How can a small helical protein cover greasy patches that are fringed with charge? That is the problem posed by this site on archaeal 30S ribosomal protein S9, where leucine, isoleucine, methionine and aromatic side chains lie among glutamates and arginines.

Target sequence: MPAGRKLPLTVSASIKTSRANATFKPGKGTIRVNSFSLNAWGTELQRQLAIIPVKLLPDKFKDVDVEINVRGGGPISQARAVMVALARGISRWTRLSGVKKILESYEEHILSGDPRRTEPKKFGGPGPRRRFQKSYR

Starting minibinder, 69 residues: GQEEEARKYFLRAVQIFVFNPDLPEEEIKEIVEEVKKYGVTKEEKRQLEAVVKDEPDNKSLKIMFELLQ

Computed backbone of the complex, before any changes:
């Protein structure tokens, strides 16, 4: 059965001058950034930004190992690049529209990596305050 | 407990403002007031200052920092 031997998947993300490259392969849920476990990488804020896709989709990350290399830019840009790489990777790894929907309902630009809005937008659905309240439950 | 939850609210607010750099000031104030109810440590204020320096074009983060001084 080839399911446990799925080919590695490589994705990338850039935020400003930061670049993250992530390689997904079948595994046991190990996630590393620059050779550190994600739980030991960077500052607490960087980790909390980077881990968002894993917190949203813990069951999808249980059977993958992810190796991430990130370089350039500042600490926040790097953390966002790691986050986007994880989100893009798990979306492509699973090929499930439900995964993509969950990620984008948390943060609209989580898959695009766009750090800024160029146009004013009216909130047609829950605003950032409602997302603040709901995500904490 | 309560301290762990307070740290979660602070980090969540920073996350929202990282993703929404140009929110209306009124909306930023509402979120920051919720964060204030749980308390913000001196270390978190220093962390936010560093984040603002790393994200100089992010108006939401700058306003959050100003409101927490």
């Amino acid at each position: 059965m080839p399911a446990g031997r799925k080919l590695p998947l490589t994705v990338s993300a850039s935020i400003k001058t930061s670049r993250a490259n992530a390689t997904f392969k079948p595994g046991k849920g190990t996630i590393r950034v620059n050779s550190f476990s994600l739980n030991a990488w960077g500052t607490e804020l960087q980790r909390q930004l980077a881990i968002i896709p894993v917190k949203l989709l813990p069951d999808k990350f249980k059977d993958v190992d992810v190796e991430i290399n990130v370089r350039g830019g500042g600490p926040i840009s790097q953390a966002r690049a790691v986050m986007v790489a994880l989100a893009r990777g798990i979306s492509r790894w699973t090929r499930l529209s439900g995964v993509k929907k969950i990620l984008e309902s948390y943060e609209e630009h989580i898959l695009s990596g766009d750090p800024r809005r160029t146009e004013p937008k009216k909130f047609g659905g829950p605003g950032p305050r409602r997302r603040f309240q709901k995500s904490y439950r | 407990g309560q301290e762990e939850e307070a740290r979660k609210y602070f980090l969540r607010a920073v996350q929202i403002f990282v993703f929404n750099p140009d929110l209306p000031e009124e909306e930023i104030k509402e979120i920051v007031e919720e964060v204030k109810k749980y308390g913000v440590t001196k270390e978190e204020k220093r962390q936010l200052e560093a984040v603002v320096k790393d994200e100089p074009d992010n108006k939401s983060l700058k306003i959050m920092f100003e409101l927490l001084q």

The binder's first helix runs across the site, from target Leu45 toward Met83. Its second helix meets target Arg129 and Phe132, and its third reaches target Ile76. Each variant is made from, and compared with, the best design so far, called the reference. None of these binders has been made or assayed; all structures and outcomes are computed.

## K8Q and V18I

Problem: Is K8Q with V18I expected to enhance or reduce affinity?

Solution: It is expected to enhance it, and the variant becomes the reference. In the first helix, binder Gln8 trades lysine's contact with target Tyr136 for a hydrogen bond to Gln48. Binder Ile18 keeps valine's contacts with target Ile76 and Arg80 and, being one carbon larger, also reaches Leu49. Either replacement could supply the gain.

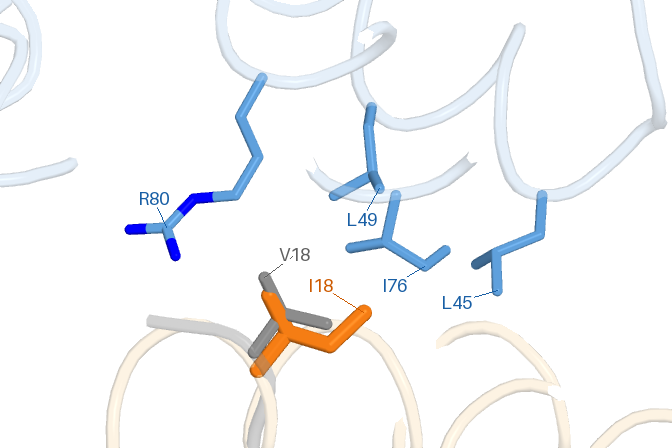
V18I beside target Leu49, Ile76 and Arg80, with the old side chain gray, the new one orange and target residues blue. The close-ups each come from a single predicted structure, whose polar contacts are dashed; the text goes by what most predictions agree on, which may be fewer bonds.

## A13D and F19H

Problem: Does the A13D/F19H variant bind less or more avidly than the reference?

Solution: Far less avidly, by prediction. In the reference's first helix, Ala13 touches target Phe132, while Phe19 nestles among target Leu49, Ile52, Met83 and Glu107. The variant cannot be placed reliably, perhaps because both replacements bring polar groups to largely nonpolar surfaces.

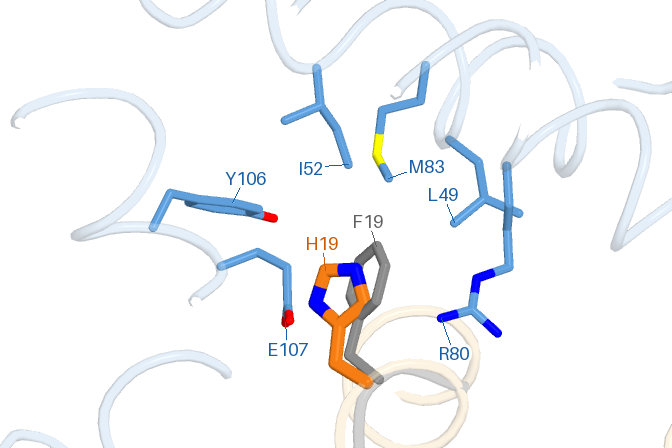
F19H, laid onto the reference's pose, near target Leu49, Ile52, Met83 and Glu107.

## F19Y

Problem: Which binds more tightly, the F19Y variant or the reference?

Solution: The reference is predicted to. Binder Tyr19 still meets target Leu49, Met83 and Glu107, but exchanges Ile52 for Arg80. Tyrosine adds only a hydroxyl, which this pocket seems to accommodate poorly.

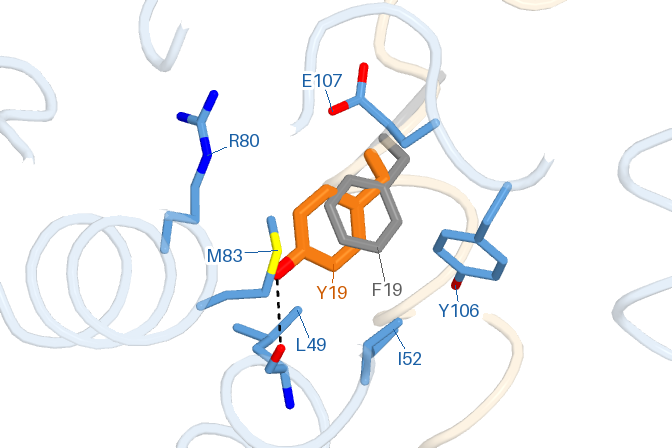
F19Y among target Leu49, Ile52, Arg80 and Met83.

## I31W

Problem: Does I31W weaken binding?

Solution: Yes, modelled binding weakens. Binder Ile31, in the second helix, rests against target Arg129 and Phe132; tryptophan meets Pro128 instead. The binder shifts, its Arg12 and Ala13 losing target Phe132 and its Ile16 losing target Pro128. The indole is probably too bulky here.

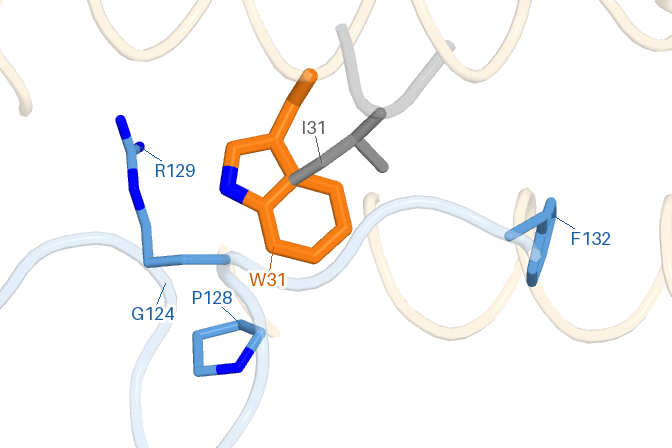
I31W beside target Pro128, Arg129 and Phe132.

## L11Q and R12L

Problem: Do L11Q and R12L leave binding unchanged?

Solution: No, predicted binding goes down. In the first helix, binder Leu11 lies against target Glu44 and Leu45, whereas glutamine only grazes Glu44. Binder Leu12 still touches target Phe132 but cannot make arginine's hydrogen bonds to target Tyr106 and the Arg131 backbone. Both losses may matter.

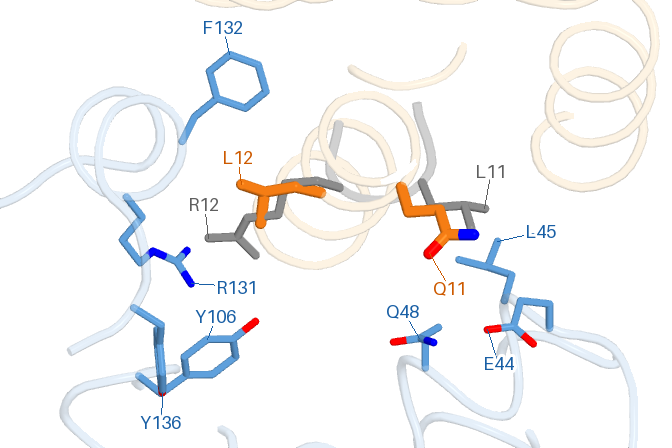
L11Q and R12L with target Glu44, Leu45, Tyr106, Arg131 and Phe132.

## I31E and D54K

Problem: Would you keep the I31E/D54K variant or drop it?

Solution: Drop it; predicted binding suffers badly, and no dependable arrangement emerges. Binder Ile31 offers hydrocarbon to target Arg129 and Phe132, while binder Asp54, in the third helix, hydrogen-bonds to the target's Ile76 backbone. Adding a charge at the first position or reversing it at the second could each be costly.

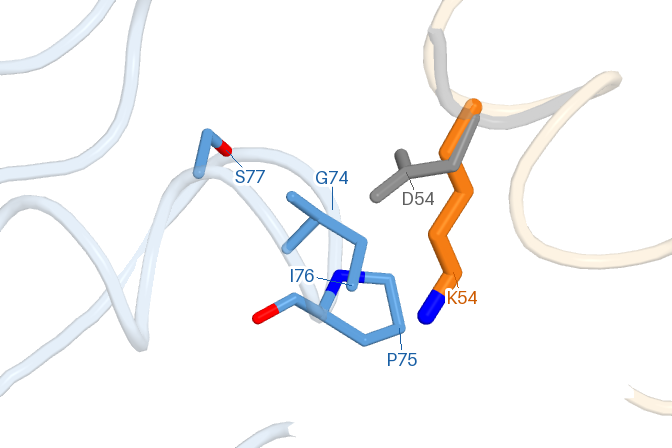
D54K, laid onto the reference's pose, beside target Gly74, Pro75, Ile76 and Ser77.

## Q15I

Problem: Should Q15I be affinity-enhancing or affinity-reducing?

Solution: It is expected to be strongly enhancing, and is carried forward. Binder Gln15, in the first helix, touches target Leu49 and hydrogen-bonds to Tyr106. Isoleucine gives up that bond but fits against target Leu45, Gln48 and Leu49. Binder Ile18 also gains target Leu45, and binder Phe19 gains target Tyr106. Covering the leucines appears to be worth more than the hydrogen bond.

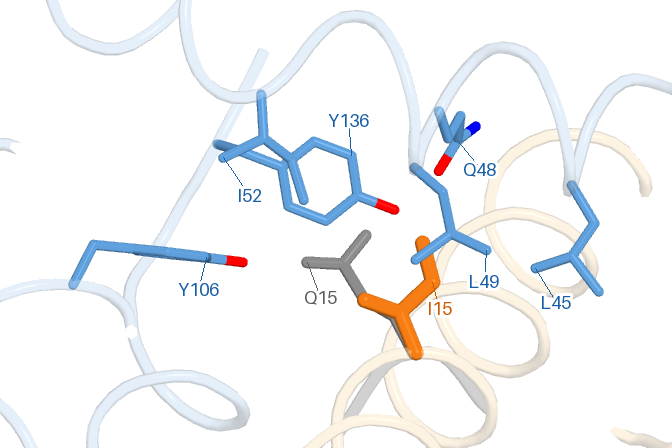
Q15I with target Leu45, Gln48, Leu49 and Tyr106.

## R7P and L11Q

Problem: Can you tell whether the R7P/L11Q variant binds less or more avidly?

Solution: It is predicted to bind much less avidly. Binder Pro7 loses arginine's salt bridge to target Glu44 and may distort the first helix. Binder Gln11 gives up target Leu45 and merely brushes Glu44 and Gln48, while binder Gln8 loses its hydrogen bonds to those two residues.

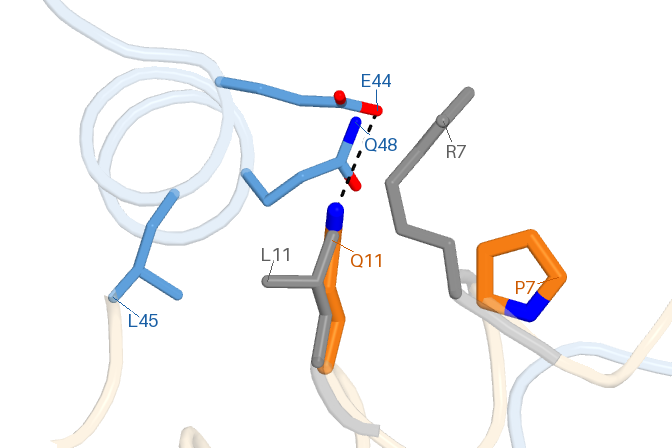
R7P and L11Q facing target Glu44, Leu45 and Gln48.

## R7D and E30V

Problem: Compare the R7D/E30V variant with the reference: which binds more tightly?

Solution: The reference, as modelled. Binder Asp7 loses the salt bridge to target Glu44 and may repel it, and binder Gln8 again loses its hydrogen bonds. In the second helix, binder Glu30 only skims target Arg129, and valine finds no lasting partner.

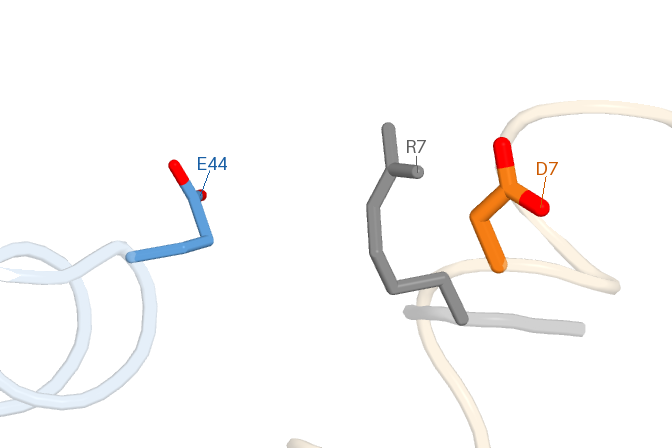
R7D near target Glu44.

## R12E and F19H

Problem: Does R12E with F19H weaken binding?

Solution: Yes, the predicted loss is large. Binder Glu12 leaves target Phe132 for a salt bridge with Arg131. Binder His19 gains hydrogen bonds to target Tyr106 and, through its backbone, Arg117, but loses Leu49 and Ile52. The new polar links apparently cannot repay the lost nonpolar contact.

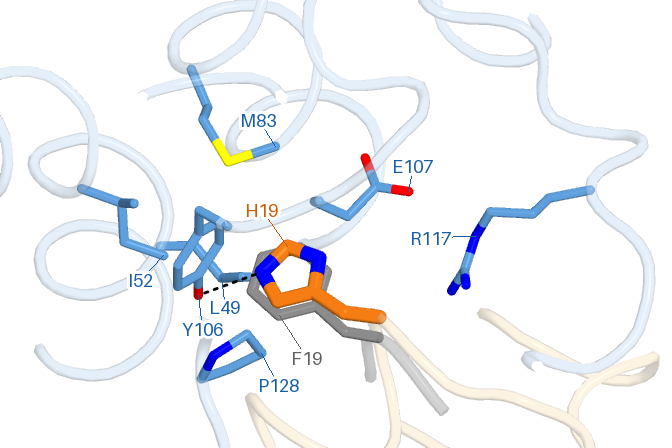
F19H among target Leu49, Ile52, Tyr106 and Arg117.

## R12E and I15V

Problem: Is binding unchanged by R12E with I15V?

Solution: No, computed binding falls. Binder Glu12 keeps target Phe132 and adds Arg131, but binder Val15 loses target Leu45 and Gln48. A new salt bridge from binder Glu27 to target Arg129 does not seem to compensate.

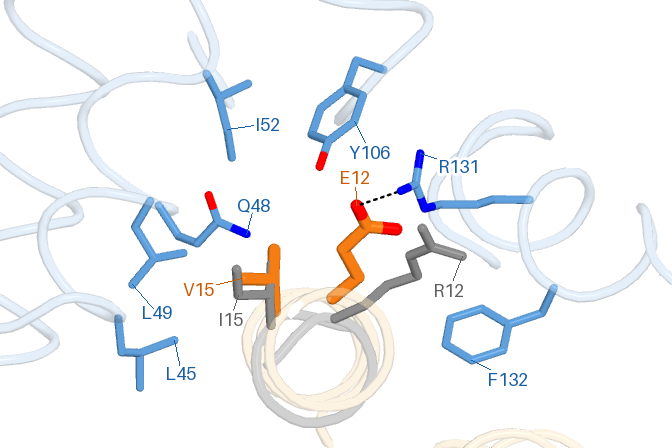
R12E and I15V with target Leu45, Gln48, Leu49, Arg131 and Phe132.

## I15V

Problem: Would you keep or drop I15V on its own?

Solution: Drop it; binding is predicted to suffer. Binder Val15 again retains target Leu49 while losing Leu45 and Gln48. Isolating this replacement suggests that being nonpolar is not enough: the side chain also needs isoleucine's reach.

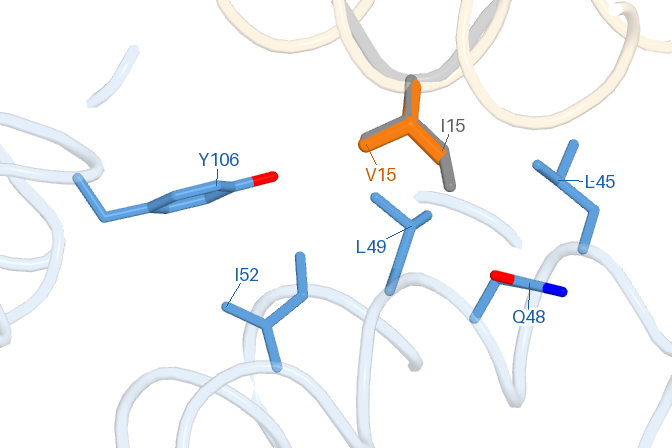
I15V beside target Leu45, Gln48 and Leu49.

## R7K and E34Y

Problem: Is R7K with E34Y expected to raise or lower affinity?

Solution: It is expected to do neither appreciably, so the reference stays. Binder Lys7 preserves the positive charge and the salt bridge to target Glu44. In the second helix, binder Tyr34 leans on target Phe132, as glutamate does.

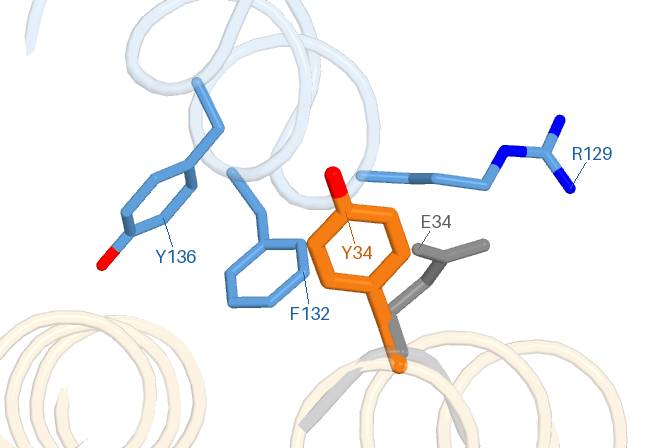
E34Y near target Arg129, Phe132 and Tyr136.

## Q8A and A13Q

Problem: Would you say the Q8A/A13Q variant binds less or more avidly?

Solution: Far less avidly, in the prediction. Binder Ala8 cannot make glutamine's hydrogen bonds to target Glu44 and Gln48, and binder Gln13 lacks even alanine's faint contact with target Phe132. The binder shifts, drawing its Ile16 and Ile31 off that ring. Lost anchoring, added bulk or both may be responsible.

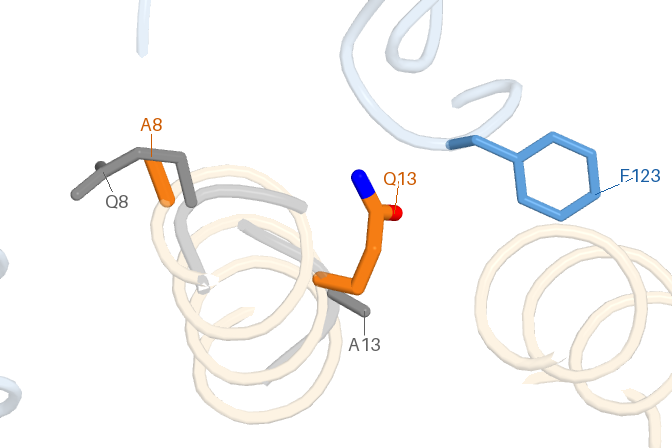
Q8A and A13Q with target Phe123, the old binder laid onto the new pose.

## E43S and D54E

Problem: Which holds the target more tightly, the E43S/D54E variant or the reference?

Solution: The variant is predicted to, and becomes the new reference. Binder Asp54 touches only target Pro75. The longer glutamate lies along target Gly74, Pro75 and Ile76 and hydrogen-bonds to the Ile76 and Ser77 backbone, while its own backbone bonds to target Lys16. A carboxylate plausibly suits the exposed amides at the start of this target helix. Binder position 43, also in the third helix, has no lasting contact before or after, though an indirect contribution remains possible.

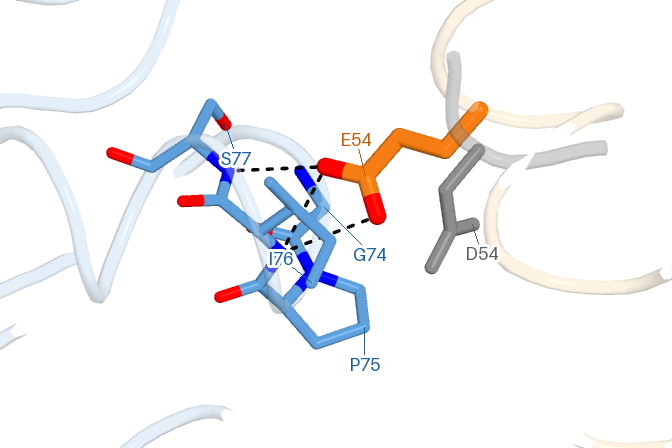
D54E beside target Gly74, Pro75, Ile76 and Ser77.

## Q8L and L11F

Problem: Do Q8L and L11F weaken binding?

Solution: Yes, they are predicted to. Binder Gln8 has no stable partner in this reference, and leucine just brushes target Gln48. Binder Phe11 keeps target Glu44 and Leu45 but loses Gln48, so a flat ring may fit less well than branched leucine.

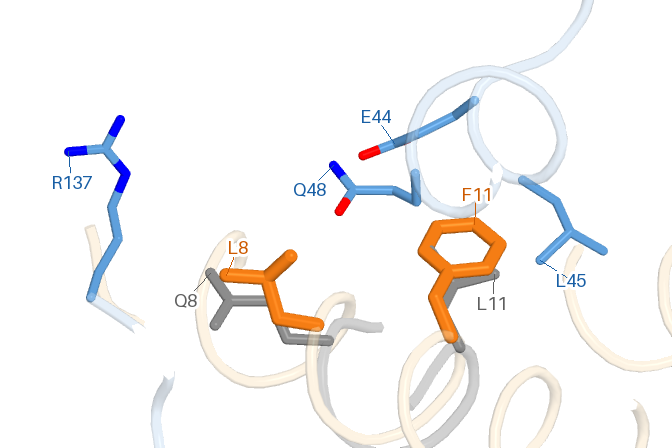
Q8L and L11F near target Glu44, Leu45 and Gln48.

## R12I and P21E

Problem: Does R12I with P21E leave binding unchanged?

Solution: No, predicted binding drops sharply. Binder Arg12 lies against target Phe132 and hydrogen-bonds to its backbone, a bond that isoleucine's side chain cannot make. Binder Pro21 scarcely meets target Arg116 but may stiffen the loop after the first helix. The variant's placement is too uncertain to show which change matters.

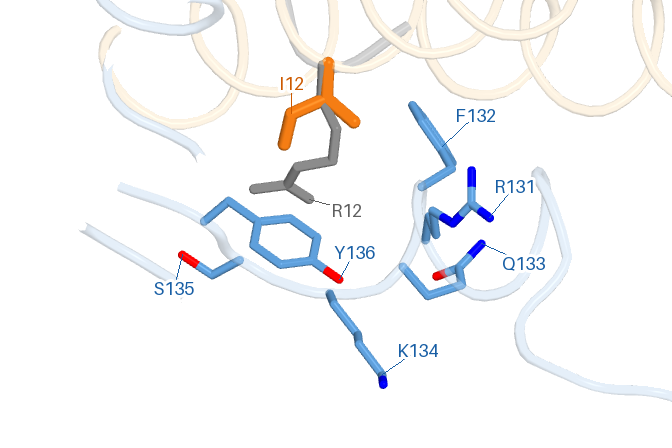
R12I, laid onto the reference's pose, near target Arg131, Phe132 and Tyr136.

## F19Y revisited

Problem: Would you keep or drop F19Y in the current reference?

Solution: Drop it; modelled binding suffers again. This time binder Tyr19 retains target Ile52 but loses Arg80 and Tyr106, and binder Ile18 loses target Ile76. Since the lost contacts differ from before, poor accommodation of the hydroxyl is a likelier explanation than any single contact.

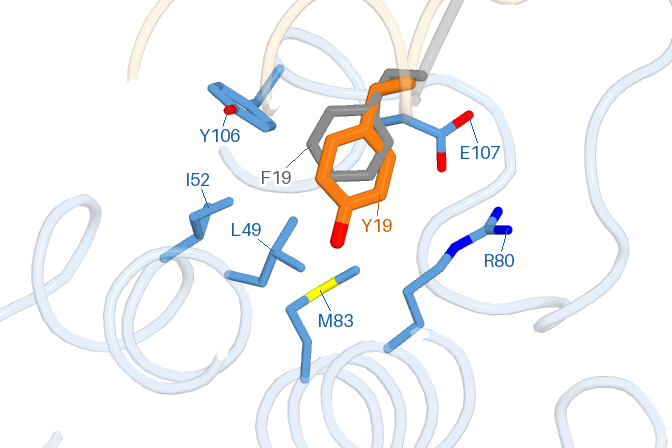
F19Y among target Ile52, Arg80, Met83 and Tyr106.

## Y9Q and F19N

Problem: Is Y9Q with F19N expected to enhance or reduce affinity?

Solution: It is expected to reduce it. In the first helix, binder Gln9 loses tyrosine's contact with target Phe132. Binder Asn19 keeps only target Glu107 from phenylalanine's pocket. Both smaller, polar side chains probably leave greasy surface uncovered.

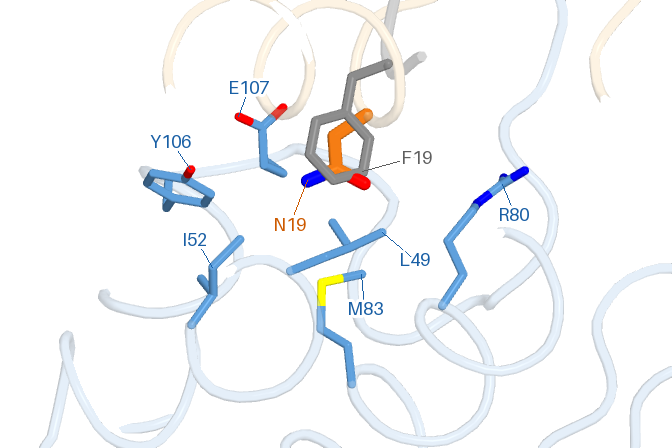
F19N among target Leu49, Ile52, Met83 and Glu107.

## What this target wants

The best design carries K8Q, Q15I, V18I, E43S and D54E, and is predicted to bind far better than the start, with a confidently modelled interface.

Final sequence: GQEEEARQYFLRAVIIFIFNPDLPEEEIKEIVEEVKKYGVTKSEKRQLEAVVKEEPDNKSLKIMFELLQ

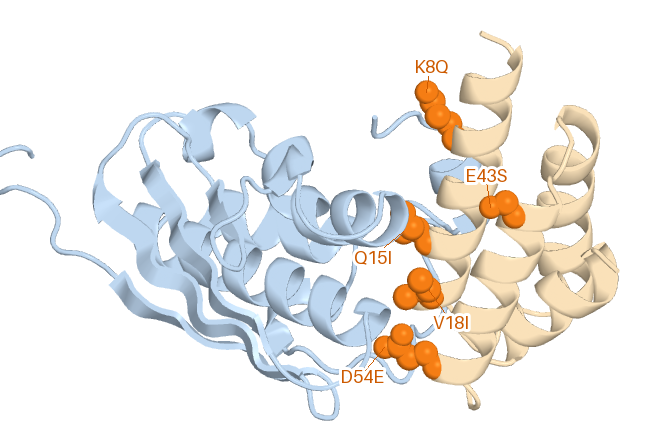
The final complex, with the target pale blue, the binder pale orange and side chains that differ from the start as orange spheres.

The predictions favor a closely fitted nonpolar face on the first helix. Binder Leu11 and Ile15 cover the surface around target Leu45, with Ile15 giving the clearest individual gain. Binder Ile18 meets target Ile76, and binder Phe19 fills the pocket around target Ile52 and Met83. Target Phe132 is surrounded by binder Tyr9, Arg12, a small Ala13 and the aliphatic Ile16, Ile31 and Val35.

At the edges, the favored designs place arginine or lysine at binder position 7, opposite target Glu44, and glutamate at 54, against the target's Ile76 and Ser77 backbone. These preferences, like those at binder positions 9, 11, 12, 13 and 18, come from paired replacements and are less certain.

The predictions argue against polar residues on the nonpolar face, a shorter side chain at 15, a hydroxyl on the ring at 19, tryptophan at 31, and trading close nonpolar contact for extra hydrogen bonds.